The target is an EthD domain-containing protein from Nocardiaceae.

Target sequence: MITLTMLLTKRDDLTDEEFRRYYEERHVPLVARLVKARPVSYVRHHRLDNDLARRLATGRGDTVDKETTAITHITFATRTDAEHLIEAMLEPSVREALAADEGRFIAEGGIRWLTTGDPDDDSPS

Starting antibody Fv, with heavy (HC) and light (LC) chains each numbered sequentially: VH: EVQLVESGGGLVQPGGSLRLSCATSGFTFSRYIMSWVRQAPGKGLVWIGEVSPGGSKTNYTPSLKDQFTISRDNAKNTLYLQMNSLRAEDTAVYYCTREMIYGSDDPDSTTSYWGQGTLVTVSS VL: DIQMTQSPSSLSASVGDRVTITCRASQDIYDYLNWYQQKPGKAPKLLIYYADELASGVPSRFSGSGSGTDFTFTISSLQPEDIATYYCQQDLYLPYTFGQGTKLEIK

The two are predicted to dock like this:
């Protein structure tokens, strides 16, 4: 399987709860209806307001990520399915609508992308 | 108390330019997407465009993009509309607007606000 | 551009009447539909957002419904202060577009 991962940074002036409500109640339904591709899973992980990561990081001499508000995983069975989603998201009217909606809760430049998965699944068909 | 006050309207000749200002107070200006909307006398509302809270992203009605420029100065809590190459069809009341924030517990964030507008008249 | 068509263009109703205004989008805008009230000589005021959510400070006699392309705005019991022009607006696809307006008068 191949996973597209988004690291999301909220707008500075939103609370984590305001970000989460918009994302889950407005943006996720929009993506589900607007983007024609169908992934295996579409999962959001929202950061928590607790001290667990800070206690561990402090004890190890590591740092805590303070930028990322949420992590989103979109998982596909095949590379071809991931390519179809990319094409669907880049359709001009879709791209423009998604970017405008993202601007309502995500910081300017606040989306960072990476892919993960088994390298054996990342072969061009 | 949220206030949006437009200024800079007036009479201008065809081909002329104007810069409109929207002075804001009573809220944290840098939190909000800001927009311009116009209304010709006796006509409906036409969205002109918007600017992101940080000022780095703008969107326009395509037919107006080459004529109008939206900017903001967060240090002065002021939104601007630069209008160039004005024509008679640009005669309208110009409103500045503040977009709402969804899901906020603050009542002032969960509605939009509009100024009273400033009239621009393009006539020889 | 998304065309927003309101019906009717104007209407008259009596105090206490139920008033209904419809708005149709030229393509699917999901729930990205707002309703504005503009009283004579005043700026527009947001009443309803996201098809059916009441803006802060708006009386509960105002409501919205619909999704996709067909939307309805309702005043459950018309009051004298509701004389206005009402506009729908889509805010999904750029440029955002308004309906042509519905002028509401009291008989």
């Amino acid at each position: 399987m191949i996973t597209l991962t988004m690291l999301l940074t909220k707008r500075d002036d939103l609370t984590d709860e305001e970000f989460r409500r918009y994302y889950e109640e407005r943006h996720v339904p929009l993506v589900a209806r607007l983007v024609k591709a169908r992934p295996v899973s579409y999962v959001r992980h929202h950061r928590l307001d607790n001290d667990l990561a800070r206690r561990l990081a402090t004890g190890r001499g590591d740092t805590v990520d303070k930028e990322t508000t949420a992590i989103t995983h979109i998982t596909f069975a095949t590379r071809t399915d991931a390519e179809h989603l990319i094409e669907a998201m880049l359709e001009p009217s879709v791209r423009e609508a998604l970017a405008a909606d993202e601007g309502r809760f995500i910081a300017e430049g606040g989306i960072r992308w990476l892919t993960t998965g088994d390298p054996d699944d990342d072969s061009p068909s | 108390e949220v206030q949006l006050v437009e200024s800079g309207g007036g009479l201008v000749q065809p081909g002329g330019s104007l810069r409109l200002s929207c002075a804001t107070s009573g809220f944290t200006f840098s939190r909000y997407i800001m927009s311009w909307v116009r209304q010709a006398p006796g006509k409906g509302l036409v969205w002109i465009g918007e600017v992101s809270p940080g000022g780095s992203k703008t969107n326009y009605t395509p037919s107006l993009k080459d004529q109008f420029t939206i900017s903001r100065d967060n240090a002065k809590n002021t939104l601007y509309l630069q209008m160039n190459s004005l024509r008679a069809e640009d005669t309208a009341v110009y409103y500045c607007t503040r977009e709402m924030i969804y899901g906020s517990d603050d009542p002032d964030s969960t509605t939009s606000y509009w100024g009273q507008g400033t009239l621009v008249t393009v006539s020889s | 551009d998304i065309q927003m068509t309101q019906s009717p263009s104007s209407l008259s109703a009596s105090v206490g009447d139920r008033v209904t205004i419809t708005c149709r989008a030229s393509q699917d805008i999901y729930d990205y539909l707002n309703w504005y009230q503009q009283k004579p000589g005043k700026a527009p005021k947001l009443l309803i957002y996201y098809a059916d959510e009441l803006a802060s400070g708006v009386p509960s006699r105002f409501s919205g419904s619909g999704s996709g392309t067909d939307f309805t705005f309702t005043i459950s019991s018309l009051q004298p202060e509701d004389i206005a022009t009402y506009y729908c607006q889509q805010d999904l696809y750029l440029p955002y577009t308004f309906g042509q307006g519905t002028k509401l008068e009291i008989k």

All structures and outcomes below are computational predictions from a structural model, plausible but not verified by experiment.

## Step 1: HC 55, LC 92 and 96

The mutations are G to Q at HC position 55, L to N at LC position 92 and Y to R at LC position 96. The variant scores far below the starting design, which remains the reference. In the reference, LC L92 packs against target L30 and A97, LC Y96 hydrogen-bonds to target R104, and HC G55 grazes target E108. The variant has no reliable pose, but losing hydrophobic packing and placing arginine near arginine are plausible costs.

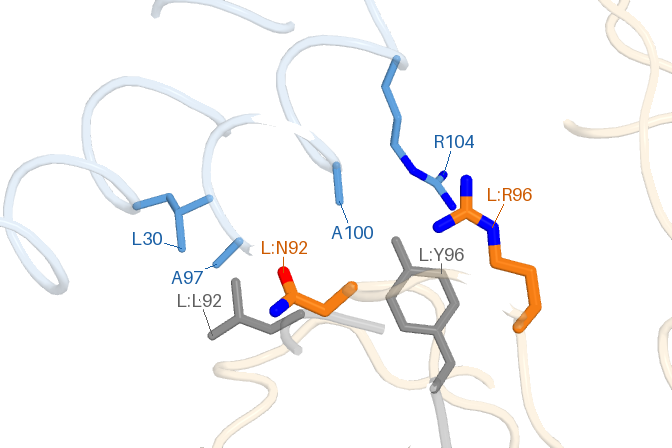
L to N at LC position 92 and Y to R at LC position 96 near target L30, A97 and R104, with old side chains gray, new ones orange and target residues blue. Only one of the repeated predictions is pictured each time, with dashes for its possible hydrogen bonds; the text follows the consensus of the predictions, so the two can differ.

## Step 2: HC 56, 102 and 105

The HC takes S to I at position 56, Y to I at 102 and D to A at 105. Predicted binding is much worse. The original residues supply, respectively, a hydrogen bond to target E108, packing on target Y22 and a salt bridge to target R21. The new side chains cannot form polar bonds, but without a trustworthy pose the costliest change is unclear.

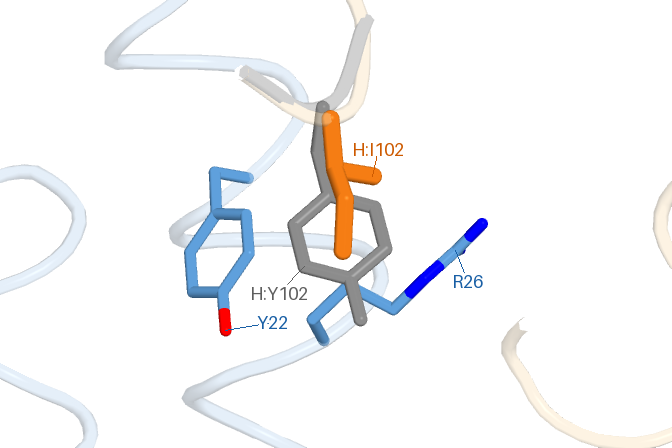
Y to I at HC position 102, with target Y22 and R26.

## Step 3: HC 101 and LC 30

This step pairs I to L at HC position 101 with Y to F at LC position 30. It is predicted to bind far better and becomes the reference. LC F30 keeps target L30 and R33 and trades L34 for P29; a ring without a hydroxyl may suit this largely nonpolar helical patch. HC residue 101 shifts from target L14 to R11, and the backbone hydrogen bond to R11 now comes from HC Y102 instead of HC R31. Neither mutation can be credited alone.

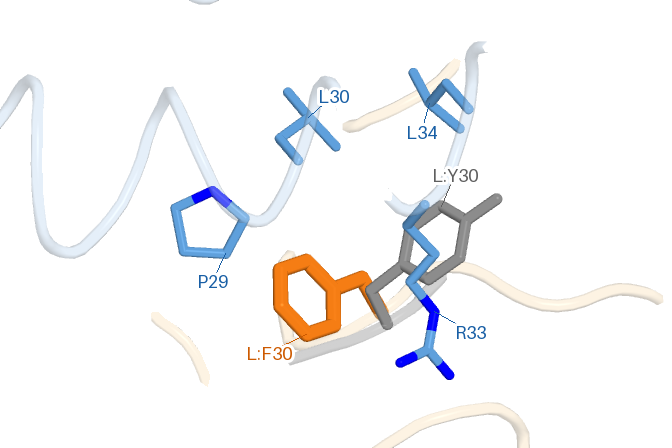
Y to F at LC position 30, with target P29, L30, R33 and L34.

## Step 4: HC 54, LC 32 and 92

Next come G to Y at HC position 54, Y to R at LC position 32 and L to N at LC position 92. The combination is predicted to be very damaging. LC Y32 packs on target L30, D101 and R104 and hydrogen-bonds to D101. Arginine forms a salt bridge with D101 but brings positive charge close to R104. LC N92 largely gives up leucine's packing on target L30 and A97. These costs probably outweigh the packing HC Y54 adds on target E108.

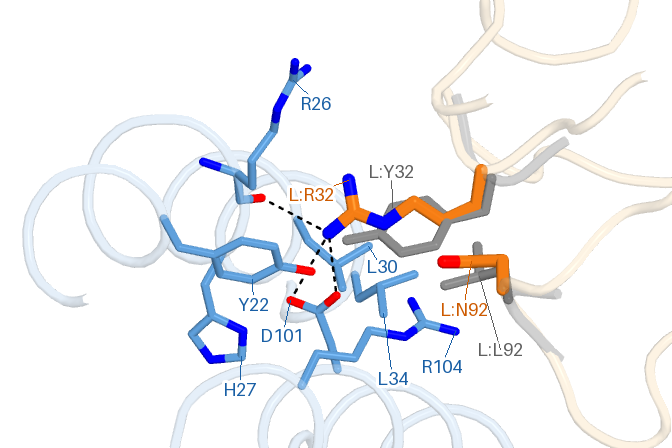
Y to R at LC position 32 and L to N at LC position 92, with target L30, D101 and R104.

## Step 5: HC 53, 56 and 102

Three HC residues change: P to L at position 53, S to D at 56 and Y to I at 102. The result scores far below the reference. The model cannot place it with confidence, so explanations are tentative. Aspartate may repel target E108, which HC S56 hydrogen-bonds to, and isoleucine lacks the ring that HC Y102 rests on target Y22 and R104.

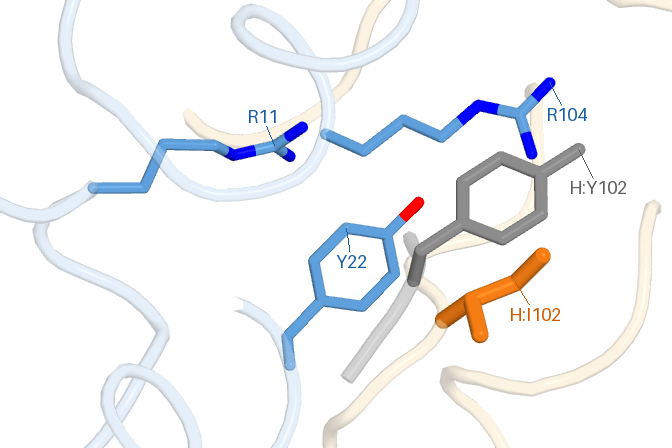
Y to I at HC position 102, with target R11, Y22 and R104.

## Step 6: HC 103 and 104

The HC loop CDR-H3 receives G to L at position 103 and S to L at 104. This variant is predicted to bind much worse. HC L103 packs on target R21 and Y22, but glycine's backbone hydrogen bond to R21 disappears, as does the HC D105 salt bridge to R21. HC L104 finds no lasting partner. The added bulk seems to disturb the loop's polar contacts.

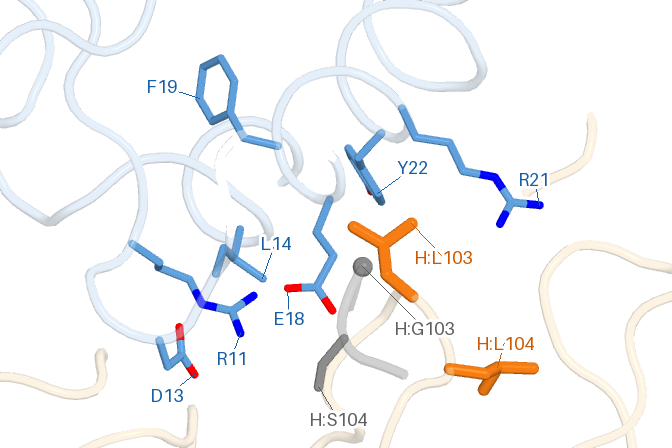
G to L at HC position 103 and S to L at 104, with target E18, R21 and Y22.

## Step 7: HC 54, 102 and 104

The HC mutations are G to V at position 54, Y to W at 102 and S to G at 104. Together they score far below the reference. No dependable pose emerges. Valine could strain the turn where HC G54 bonds to target E108 through its backbone, and tryptophan may be too large for tyrosine's place against target Y22 and R104.

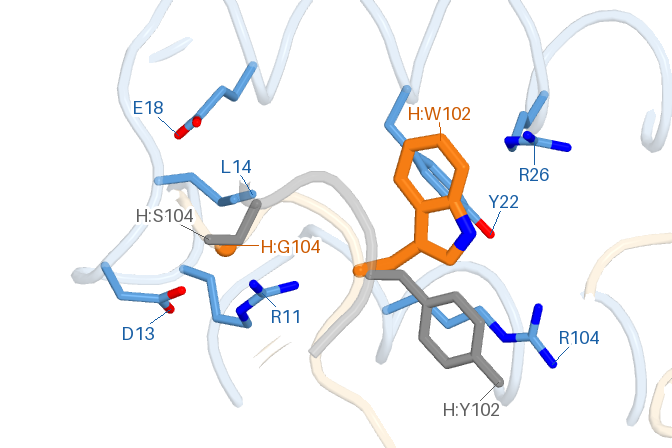
Y to W at HC position 102 and S to G at 104, with target R11, E18, Y22 and R104, the variant laid onto the earlier pose.

## Step 8: HC 54 and 103

Here the HC takes G to R at position 54 and G to P at 103. The pair is predicted to be strongly damaging. HC R54 keeps the backbone bond to target E108 and adds packing, but no salt bridge. HC P103 packs on target E18, R21 and Y22, yet the hydrogen bond and the HC D105 salt bridge to R21 both go. As in step 6, packing appears a poor substitute for them.

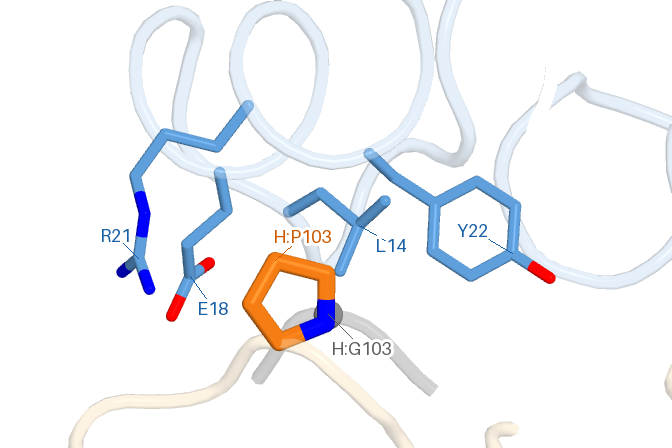
G to P at HC position 103, with target E18, R21 and Y22.

## Step 9: HC 33, 99 and 109

This step combines I to F at HC position 33, E to R at HC position 99 and S to G at HC position 109. It scores above the reference and replaces it. HC F33 reaches target G103 and R104, where isoleucine had no stable contact. HC R31 gains hydrogen bonds with target R11 and D13 and a salt bridge to E18, while HC S52 and G54 lose their bonds to target E108. The gains may offset the like charge HC R99 brings near target R104. HC residue 109 stays off the target.

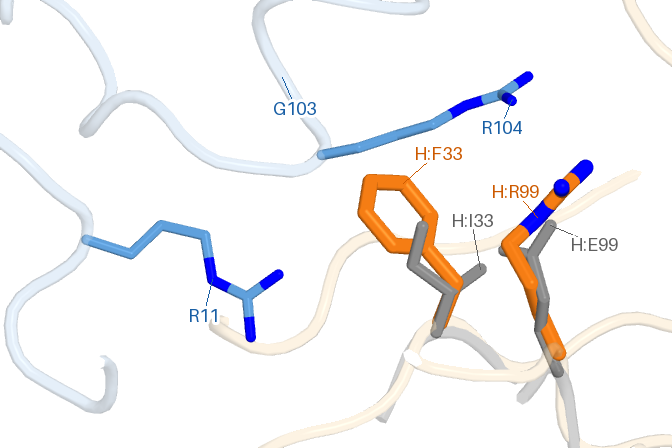
I to F at HC position 33 and E to R at 99, with target G103 and R104, the old binder laid onto the new pose.

## Step 10: HC 53, 57 and 99

The HC changes are P to T at position 53, K to M at 57 and R to S at 99. Binding is predicted to be far worse. Serine removes the like charge near target R104, but HC F33 loses its packing there. HC T53 gives up proline's contact with target R11 and, like HC M57, only brushes target E108. Hydrogen bonds to E108 return, apparently without making up for these losses or for the broken salt bridge from HC R31 to target E18.

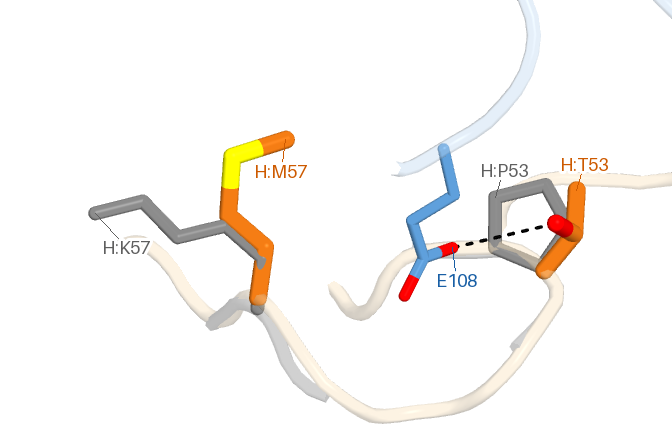
P to T at HC position 53 and K to M at 57, with target E108, the old binder laid onto the new pose.

## Step 11: HC 56 and 105

The HC takes S to G at position 56 and D to E at 105. The variant scores below the reference. Local contacts explain little: HC G56 bonds to target E108 through its backbone, and HC E105 keeps aspartate's contacts with target E18 and R21. The cost may lie with HC R31, which loses its hydrogen bonds to target R11 and D13 and its salt bridge to E18.

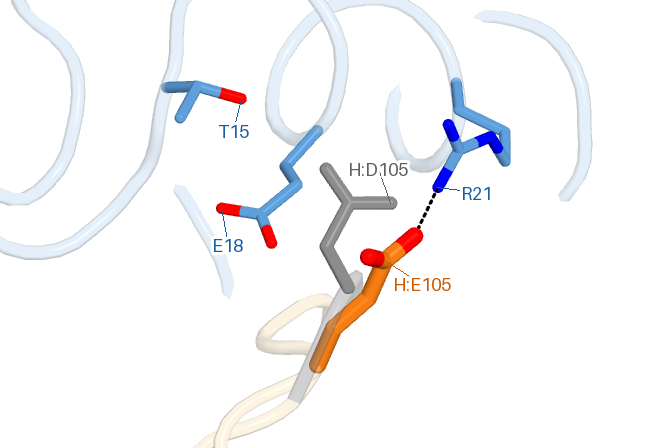
D to E at HC position 105, with target T15, E18 and R21.

## Step 12: HC 102, LC 31 and 93

The mutations are Y to W at HC position 102, D to G at LC position 31 and Y to R at LC position 93. They are predicted to be highly damaging. In the reference, HC Y102 lies against target Y22, E25 and R26 and hydrogen-bonds to E25, LC D31 forms a salt bridge with target R26, and LC Y93 packs on target S93 and A97. Any of these could be lost, but the variant's pose is too uncertain to tell.

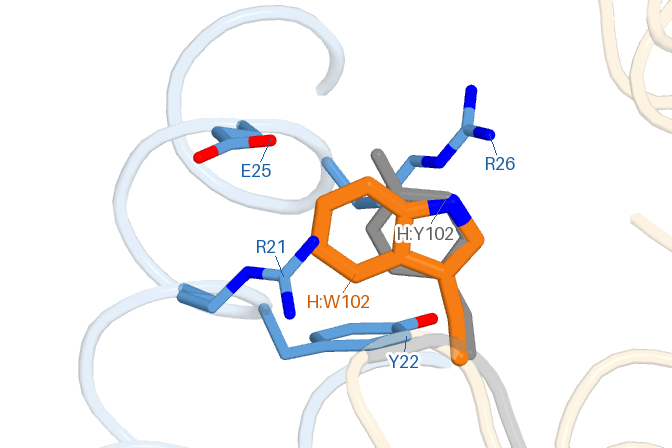
Y to W at HC position 102, with target Y22, E25 and R26.

## Step 13: HC 52 and 110, LC 94

This step brings S to A at HC position 52, T to Y at HC position 110 and L to P at LC position 94. The design is predicted to bind better and becomes the reference. LC P94 packs on target E96 and A100, which leucine hardly reaches; its compact ring may fit that helix more closely. Neither HC position holds a target contact before or after, though indirect effects are possible. HC D105 also gains a hydrogen bond to target T15 and packing on E18.

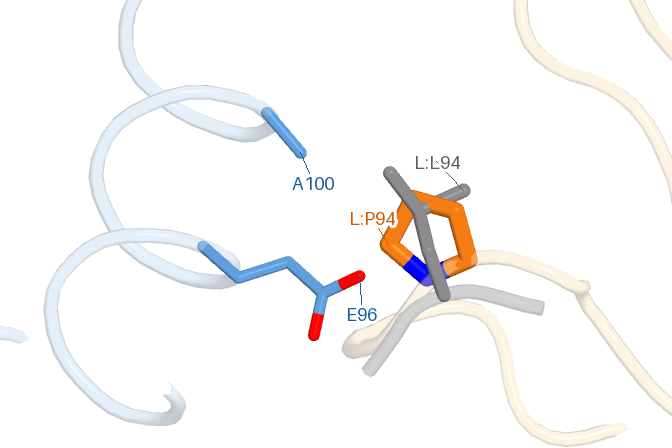
L to P at LC position 94, with target E96 and A100.

## Step 14: HC 105 and LC 30

D to K at HC position 105 is paired with F to D at LC position 30. The variant scores far below the reference. Each new residue makes a salt bridge, HC K105 with target E18 and LC D30 with target R33. However, lysine loses aspartate's bonds to target T15 and R21, LC D30 loses the ring's packing on target P29 and L30, and the pose shifts. Matching one nearby charge seems not to replace a broader fit.

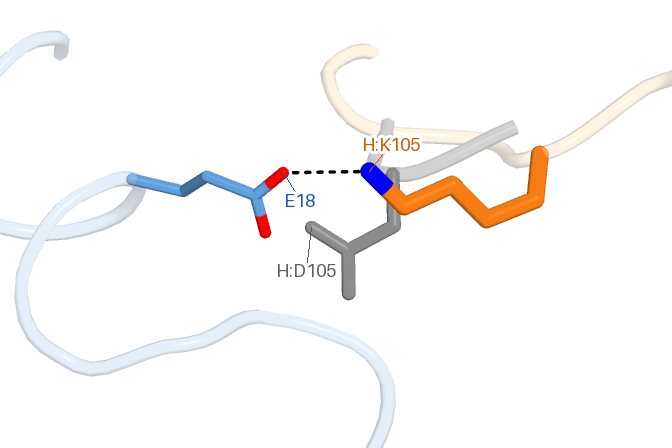
D to K at HC position 105, with target E18, the old binder laid onto the new pose.

## Step 15: HC 101 and 103

The HC takes L to I at position 101 and G to N at 103. Predicted binding is much worse. HC I101 loses leucine's packing on target L14, and HC R31 loses its salt bridge to target D13. HC N103 hydrogen-bonds to target E25 and the R21 backbone, yet fails to rescue the variant, perhaps because the loop needs glycine's small size or flexibility.

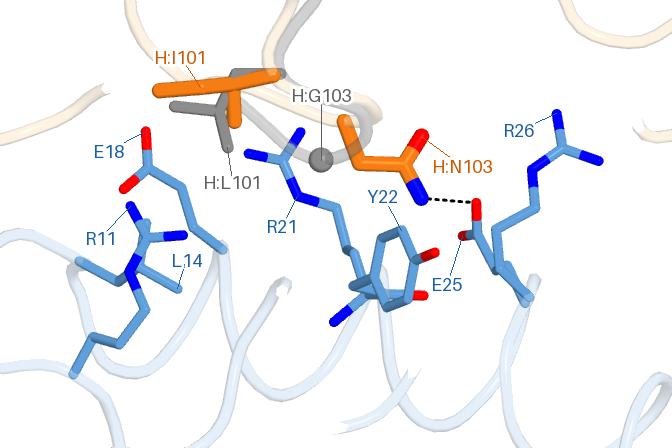
L to I at HC position 101 and G to N at 103, with target L14, R21 and E25.

## What the predictions favor

The best design comes from step 13, carries the mutations of steps 3 and 9 as well, and is predicted to bind far better than the start.

Final sequence: VH: EVQLVESGGGLVQPGGSLRLSCATSGFTFSRYFMSWVRQAPGKGLVWIGEVAPGGSKTNYTPSLKDQFTISRDNAKNTLYLQMNSLRAEDTAVYYCTRRMLYGSDDPDGYTSYWGQGTLVTVSS VL: DIQMTQSPSSLSASVGDRVTITCRASQDIFDYLNWYQQKPGKAPKLLIYYADELASGVPSRFSGSGSGTDFTFTISSLQPEDIATYYCQQDLYPPYTFGQGTKLEIK

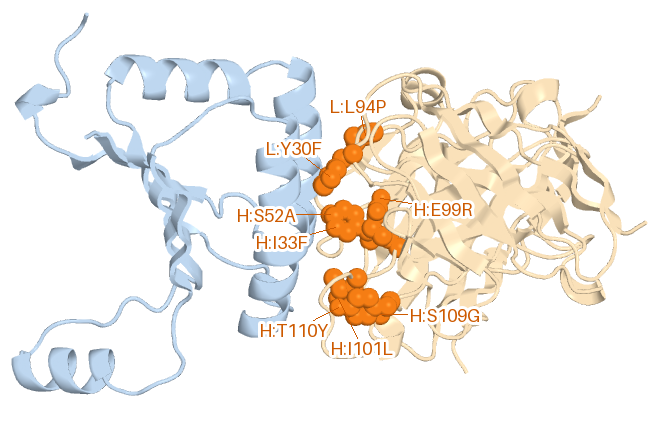
The final complex, with the target pale blue, the binder pale orange and side chains that differ from the start as orange spheres.

Because mutations arrive in groups, individual preferences are inferences. On the HC, the predictions favor leucine at 101 against target L14, tyrosine at 102 against Y22, E25 and R26, and glycine at 103 and aspartate at 105 for R21. Arginine at 31 engages target R11, D13 and E18, phenylalanine at 33 covers G103 and R104, and serine at 56 bonds to E108.

On the LC, they favor phenylalanine at 30, tyrosine at 32 and leucine at 92 around target L30, with tyrosine at 93 and proline at 94 along the helix bearing A97 and A100. Aspartates at 28 and 31 meet target R33 and R26, and tyrosine at 96 bonds to R104.

They disfavor replacing HC Y102, enlarging HC G54 or G103, reversing the charge at HC 105, and putting small polar or charged side chains into the LC cluster around target L30. Extra contacts with target E108 do not appear worth losses elsewhere.